Nanobody variants against a Sulfolobaceae UPF0033 domain-containing protein

Target sequence: MEELNLLDLECPEPFMRVAAKLMKMKEGKLKVTFRDPKCDEMIMEAVKLMDCKVLEHSSNNGTFTLVLEKSNAPGNENKVQELGGC

Starting nanobody binder, numbered sequentially along the chain: EVQLVESGGGLVQPGGSLRLSCAASGVTSSNYIMGWFRQAPGKGREFVATHTRSSSGTRTNYADSVKGRFTISRDNAGNSVYLQMNSLRAEDTAVYYCLFLYVNYGRRPYVGLYWGQGTQVTVSS

All structures and changes in binding described here are computed predictions, not measurements.

1. The first variant combines Pro109Asp and Val111Arg in the binder's CDR3. Pro109 rests on target Leu83, sharing a backbone hydrogen bond, while Val111 contacts target Phe15, Glu45 and Leu49 and bonds to the Gln81 backbone. Carrying both edits, the binder is predicted to attach less firmly. No reliable pose emerges, and the starting sequence remains the working design. Charges may suit these largely nonpolar sites poorly, though either edit could be responsible.

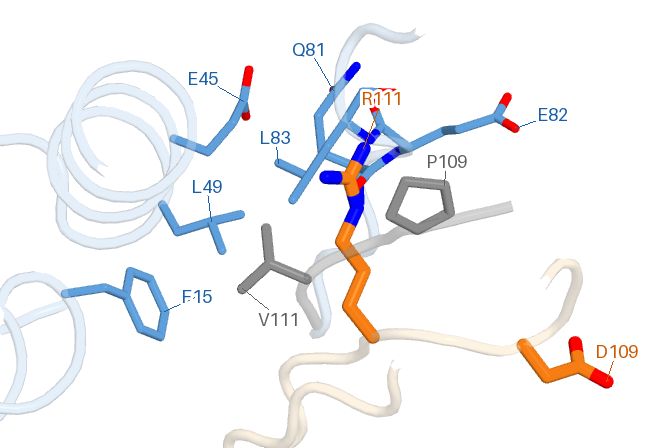
Val111Arg and Pro109Asp are overlaid near target Phe15, Leu49 and Leu83, with old side chains gray, new ones orange and target residues blue. Only one of the repeated predictions is pictured each time, with dashes for its possible hydrogen bonds; only those that persist from model to model count as bonds in the text.

2. Ile33Leu alters a CDR1 residue lying against Met16, Ala19, Ala20 and Met23 on a target helix. Modeling suggests that the edit loosens binding relative to the working design, and it is dropped. The complex is too uncertain to assign contacts. Leucine matches isoleucine in size but branches farther from the backbone, so shape probably matters here.

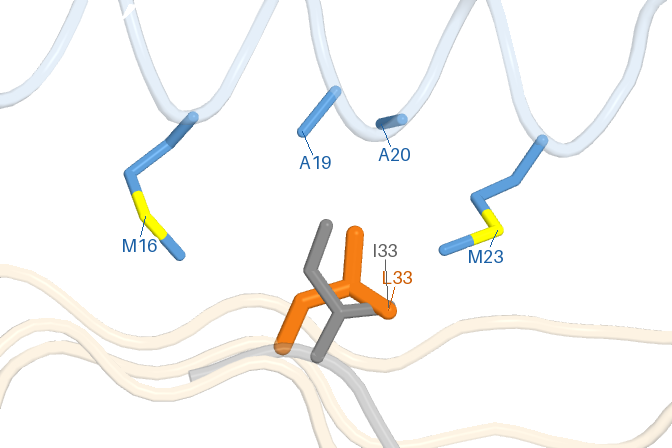
Ile33Leu is shown with target Met16, Ala19, Ala20 and Met23.

3. Arg59Thr in CDR2 is paired with Pro109Asp. Arg59 forms a salt bridge with target Glu13 and lies against the like-charged target Arg17, while Pro109 meets target Leu83. The predicted result is a setback, with no dependable pose, and neither edit is kept. Threonine cannot form the salt bridge, but Pro109Asp, shared with the first variant, could equally explain the loss.

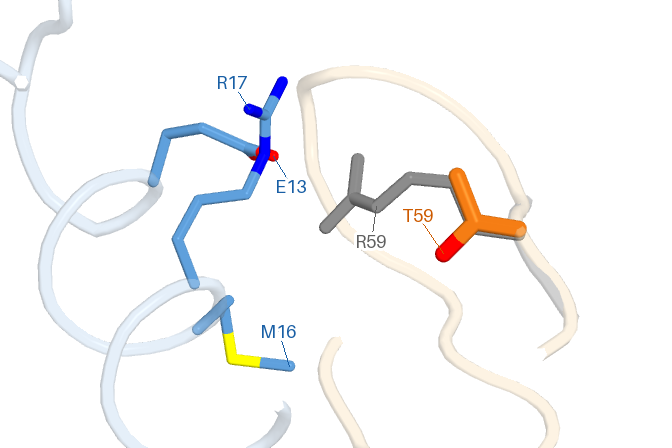
Arg59Thr is overlaid near target Glu13, Met16 and Arg17.

4. Gly57Ser adds a side chain at a CDR2 position with no persistent target contact. If the binder takes on this edit, its engagement is expected to be impaired, so glycine stays. The model settles on no clear complex, and contacts offer no explanation. Glycine may permit a turn that positions the binder's Ser54 and Ser56 for their hydrogen bonds to target Glu13.

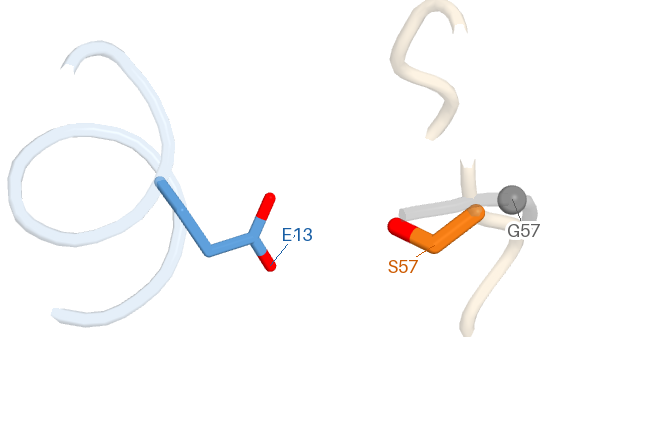
Gly57Ser is overlaid near target Glu13.

5. Arg59Lys and Pro109Phe replace the binder's partners for target Glu13 and Leu83, respectively. With these edits, the binder is predicted to hold the target less firmly, and both are discarded. Its placement is unresolved. Retaining positive charge at 59 and nonpolar character at 109 appears insufficient; proline's restraint on the backbone may matter, although that edit is not isolated.

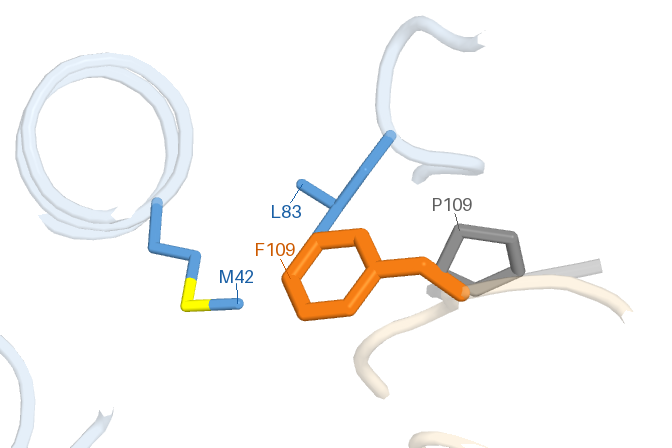
Pro109Phe is overlaid near target Met42 and Leu83.

6. Asn31Thr in CDR1 accompanies Val111Ile in CDR3. Asn31 only grazes target Pro12 and Met16, while Val111 sits against target Phe15, Glu45 and Leu49. The modeled complex suggests much tighter binding, and this variant becomes the working design. Binder Thr31 and Thr52 now contact target Met16. Ile111 keeps the backbone bond to target Gln81 and touches Phe15, Met42, Leu49 and Leu83. Binder Arg45 loses its hydrogen bond to target Gly75, and binder Asn61 and Tyr105 lose contact with target Lys24 and Pro12, respectively. Fuller nonpolar packing plausibly outweighs these losses, but the credit cannot be divided between the edits.

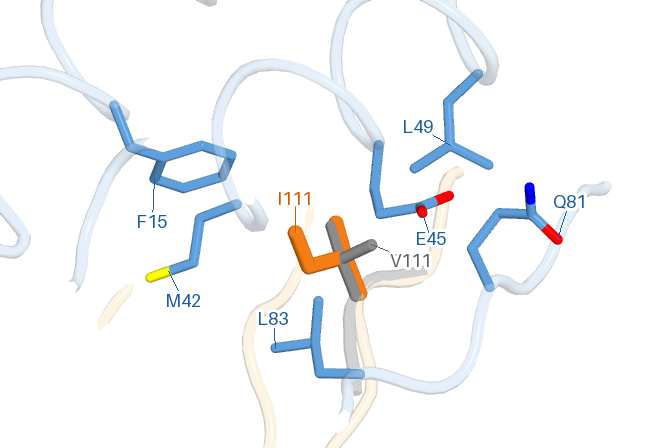
Val111Ile is shown with target Phe15, Met42, Leu49 and Leu83.

7. Ser54Leu in CDR2 is combined with Tyr105Lys in CDR3. Ser54 hydrogen-bonds to target Glu13, and Tyr105 brushes target Pro12 and Met42. In summary, the prediction is a large setback, and the working design stands. No credible pose is found. Leucine cannot supply the hydroxyl's bond, and lysine brings charge toward nonpolar residues; either could contribute.

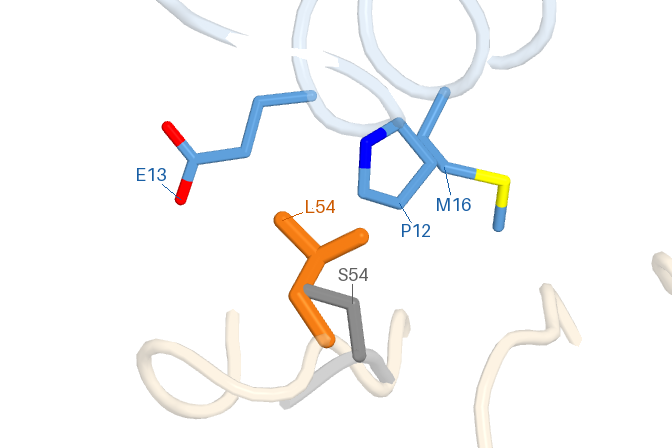
Ser54Leu is shown with target Pro12, Glu13 and Met16.

8. Arg107Leu and Ile111Thr both alter CDR3. Arg107 has no lasting target contact, whereas Ile111 nestles among target Phe15, Met42, Leu49 and Leu83. If the binder adopts the pair, its engagement will likely be severely impaired, so neither is retained. The binding geometry is uncertain. A smaller, polar residue in the hydrophobic site at 111 is a plausible cause, though Arg107Leu cannot be excluded.

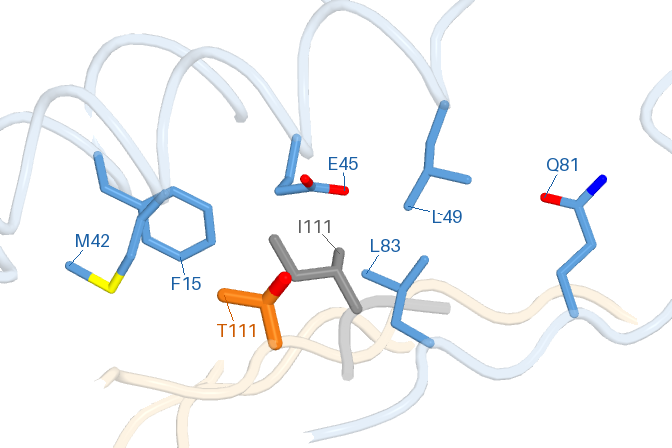
Ile111Thr is shown with target Phe15, Met42, Leu49 and Leu83.

9. Ile33Val shortens the binder side chain facing target Met16, Ala19, Ala20 and Met23. Carrying it, the binder is predicted to attach more firmly, and the edit joins the working design. Val33 touches the same residues. Elsewhere, binder Thr31, Tyr105 and Ile111 gain contact with target Phe15, Met42 and Ala46, respectively. The Arg59 salt bridge to target Glu13 disappears, as do the contacts of binder Thr52 with Met16 and binder Leu101 with Met23. Given the leucine result, a compact residue branched near the backbone may let the binder seat better on this helix.

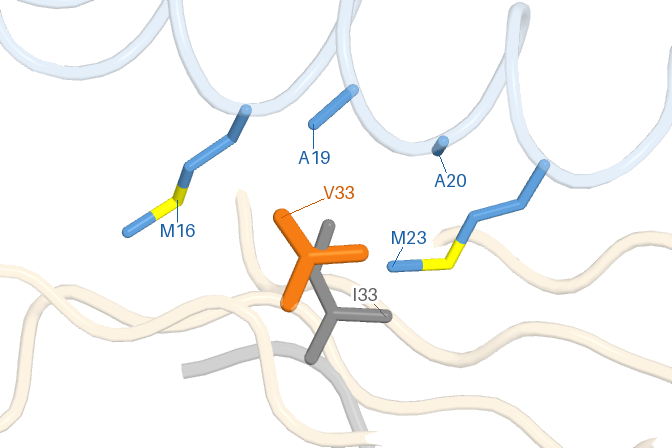
Ile33Val is shown with target Met16, Ala19, Ala20 and Met23.

10. Ile111Tyr places an aromatic ring where the binder's isoleucine contacts target Phe15, Glu45, Ala46, Leu49, Gln81 and Leu83. Modeling indicates far looser binding than for the working design, and isoleucine stays. No trustworthy complex results. The site accepts valine and isoleucine but is probably too confined for a rigid ring with a polar tip.

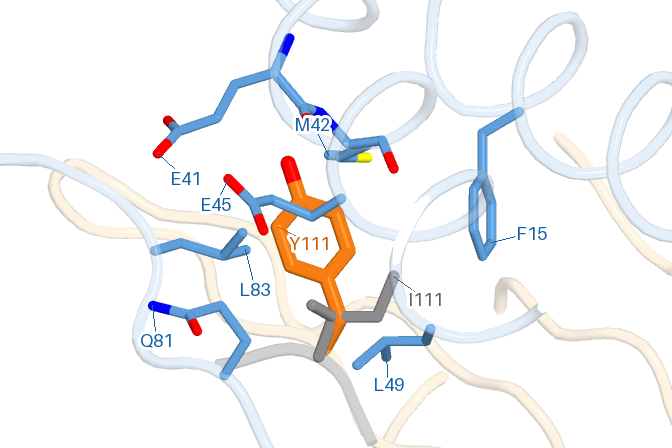
Ile111Tyr is overlaid near target Phe15, Met42, Glu45, Leu49 and Leu83.

11. Tyr32Val in CDR1 is paired with Thr52Ile in CDR2. Both old residues skim target Met16, and Thr52 also skims target Ala20. The computed outcome is an improvement, and both edits enter the working design. Val32 remains peripheral, while Ile52 lies against target Met16 and Arg17, and binder Thr50 gains contact with target Ala20. Added hydrophobic contact at 52 is a reasonable explanation, but neither edit is tested alone.

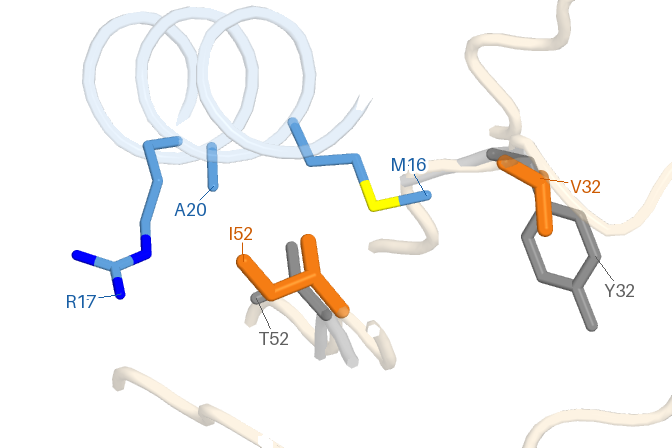
Thr52Ile and Tyr32Val are shown with target Met16, Arg17 and Ala20.

12. Ser56Ala in CDR2 comes with Leu101Gly in CDR3. Ser56 hydrogen-bonds to target Glu13, and Leu101 leans on target Phe15. If the binder takes on both, its engagement is expected to suffer greatly, and they are set aside. The model cannot place the binder with confidence. Losing the hydroxyl, leaving a cavity beside Phe15 or making CDR3 more flexible could each be responsible.

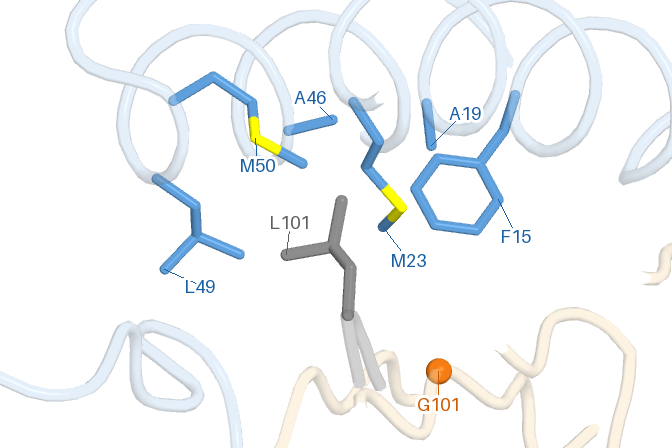
Leu101Gly is shown with target Phe15, Ala19, Met23 and Leu49.

13. Arg108His and Pro109Arg change adjacent CDR3 residues. Arg108 forms a salt bridge with target Glu82, and Pro109 makes side-chain and backbone contact with target Leu83. With this pair, the binder is predicted to attach far less firmly, and the working design is unchanged. The pose shifts: His108 only brushes target Gly75 and Glu77, and Arg109 forms a salt bridge with target Asp51. That new pairing apparently cannot compensate for disturbing CDR3's fit along the target strand.

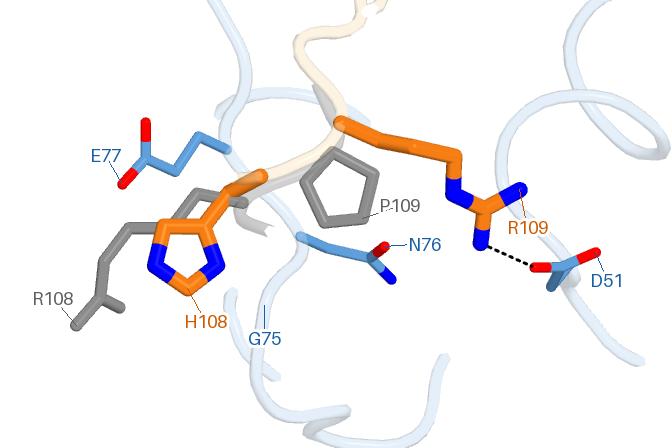
Pro109Arg and Arg108His are shown with target Asp51, Gly75, Asn76 and Glu77, with the old binder superimposed.

14. Ile111Ser replaces the binder residue enclosed by target Phe15, Ala46, Leu49 and Leu83. The model suggests that this edit greatly loosens binding, and it is not carried forward. No convincing pose is obtained. As a single edit, it supports the inference from threonine that a small polar side chain leaves this hydrophobic site underfilled.

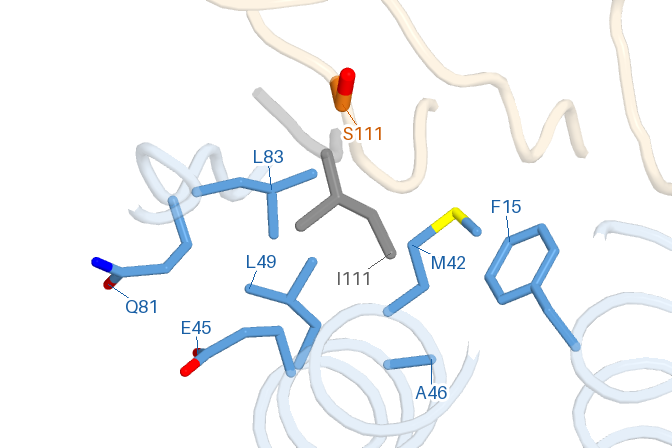
Ile111Ser is overlaid near target Phe15, Ala46, Leu49 and Leu83.

15. Gly112Trp enlarges a CDR3 residue in marginal contact with target Leu49, Lys79 and Val80. Overall, the prediction is a setback, so glycine remains. Trp112 rests on target Val80 and binder Tyr110 gains contact with Glu82, but binder Tyr114 loses Val80 and binder Tyr105 loses Met42. The ring seems to displace existing contacts rather than supplement them.

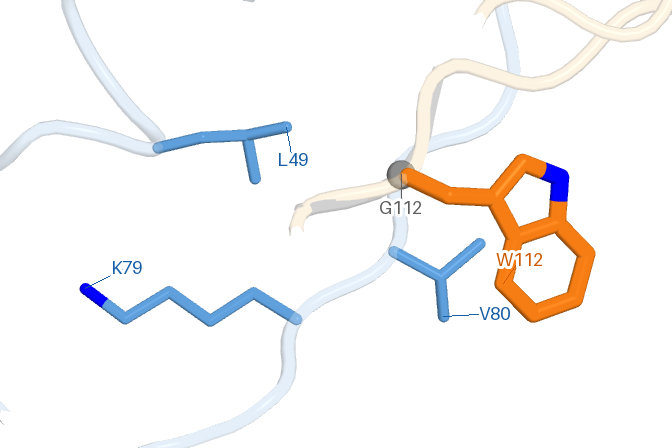
Gly112Trp is shown with target Leu49, Lys79 and Val80.

16. Arg53Lys exchanges basic residues at a CDR2 position that just reaches target Met16. If the binder takes on this edit, its engagement will likely be preserved at about the same level, and the working design keeps arginine. Lys53 is equally peripheral, which probably explains the similar result.

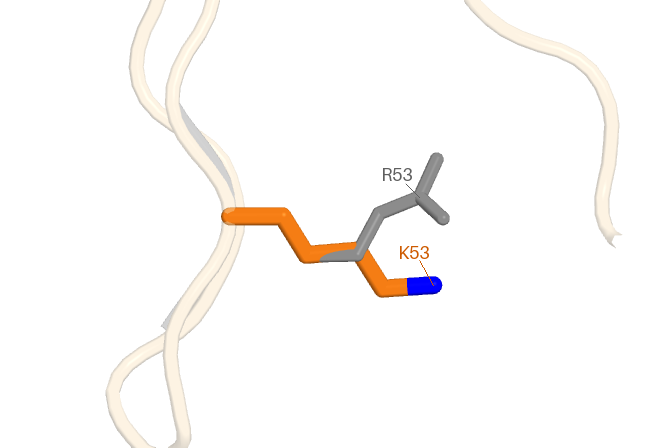
Arg53Lys is shown with no target residue near enough to be drawn.

The best design overall carries Asn31Thr, Tyr32Val, Ile33Val, Thr52Ile and Val111Ile. It has a confidently modeled interface and is predicted to bind far better than the starting nanobody.

Final sequence: EVQLVESGGGLVQPGGSLRLSCAASGVTSSTVVMGWFRQAPGKGREFVATHIRSSSGTRTNYADSVKGRFTISRDNAGNSVYLQMNSLRAEDTAVYYCLFLYVNYGRRPYIGLYWGQGTQVTVSS

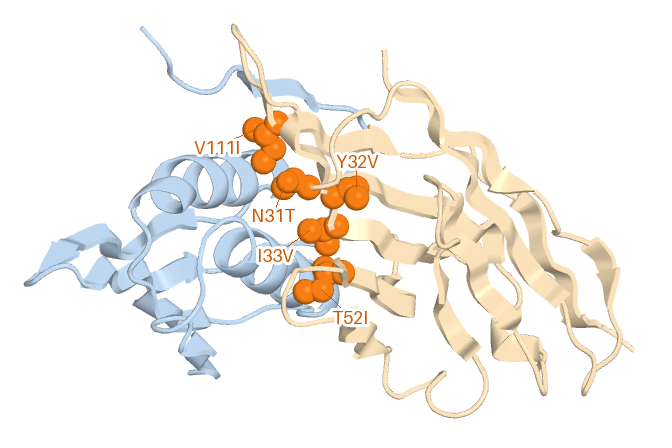
The final complex shows the target in pale blue, the binder in pale orange and side chains differing from the start as orange spheres.

Against this target, the predictions favor closely fitted nonpolar side chains on the helical surface running from Phe15 to Met23 and extending to Met42 and Leu49. The clearest preferences are valine at binder position 33 and a medium-sized aliphatic residue at 111, with isoleucine in the best design. Binder Thr31 and Ile52 cover target Met16, although both are supported only by paired edits. Binder Leu101 and Val103 meet target Phe15, and the unedited Phe37, Phe47 and Leu99 meet Met23.

The favored design also aligns CDR3 with target residues 79 to 83 through backbone hydrogen bonds from Pro109, Ile111 and Leu113, with binder Trp115 against the preceding target loop. It keeps the Ser54 and Ser56 hydroxyls at target Glu13 and the Arg108 salt bridge to target Glu82, though their individual contributions are untested. The predictions argue against leucine at binder position 33, small polar or aromatic residues at 111, serine at 57 and tryptophan at 112. Replacing Pro109 also appears risky, since every paired variant that does so is predicted to bind less well.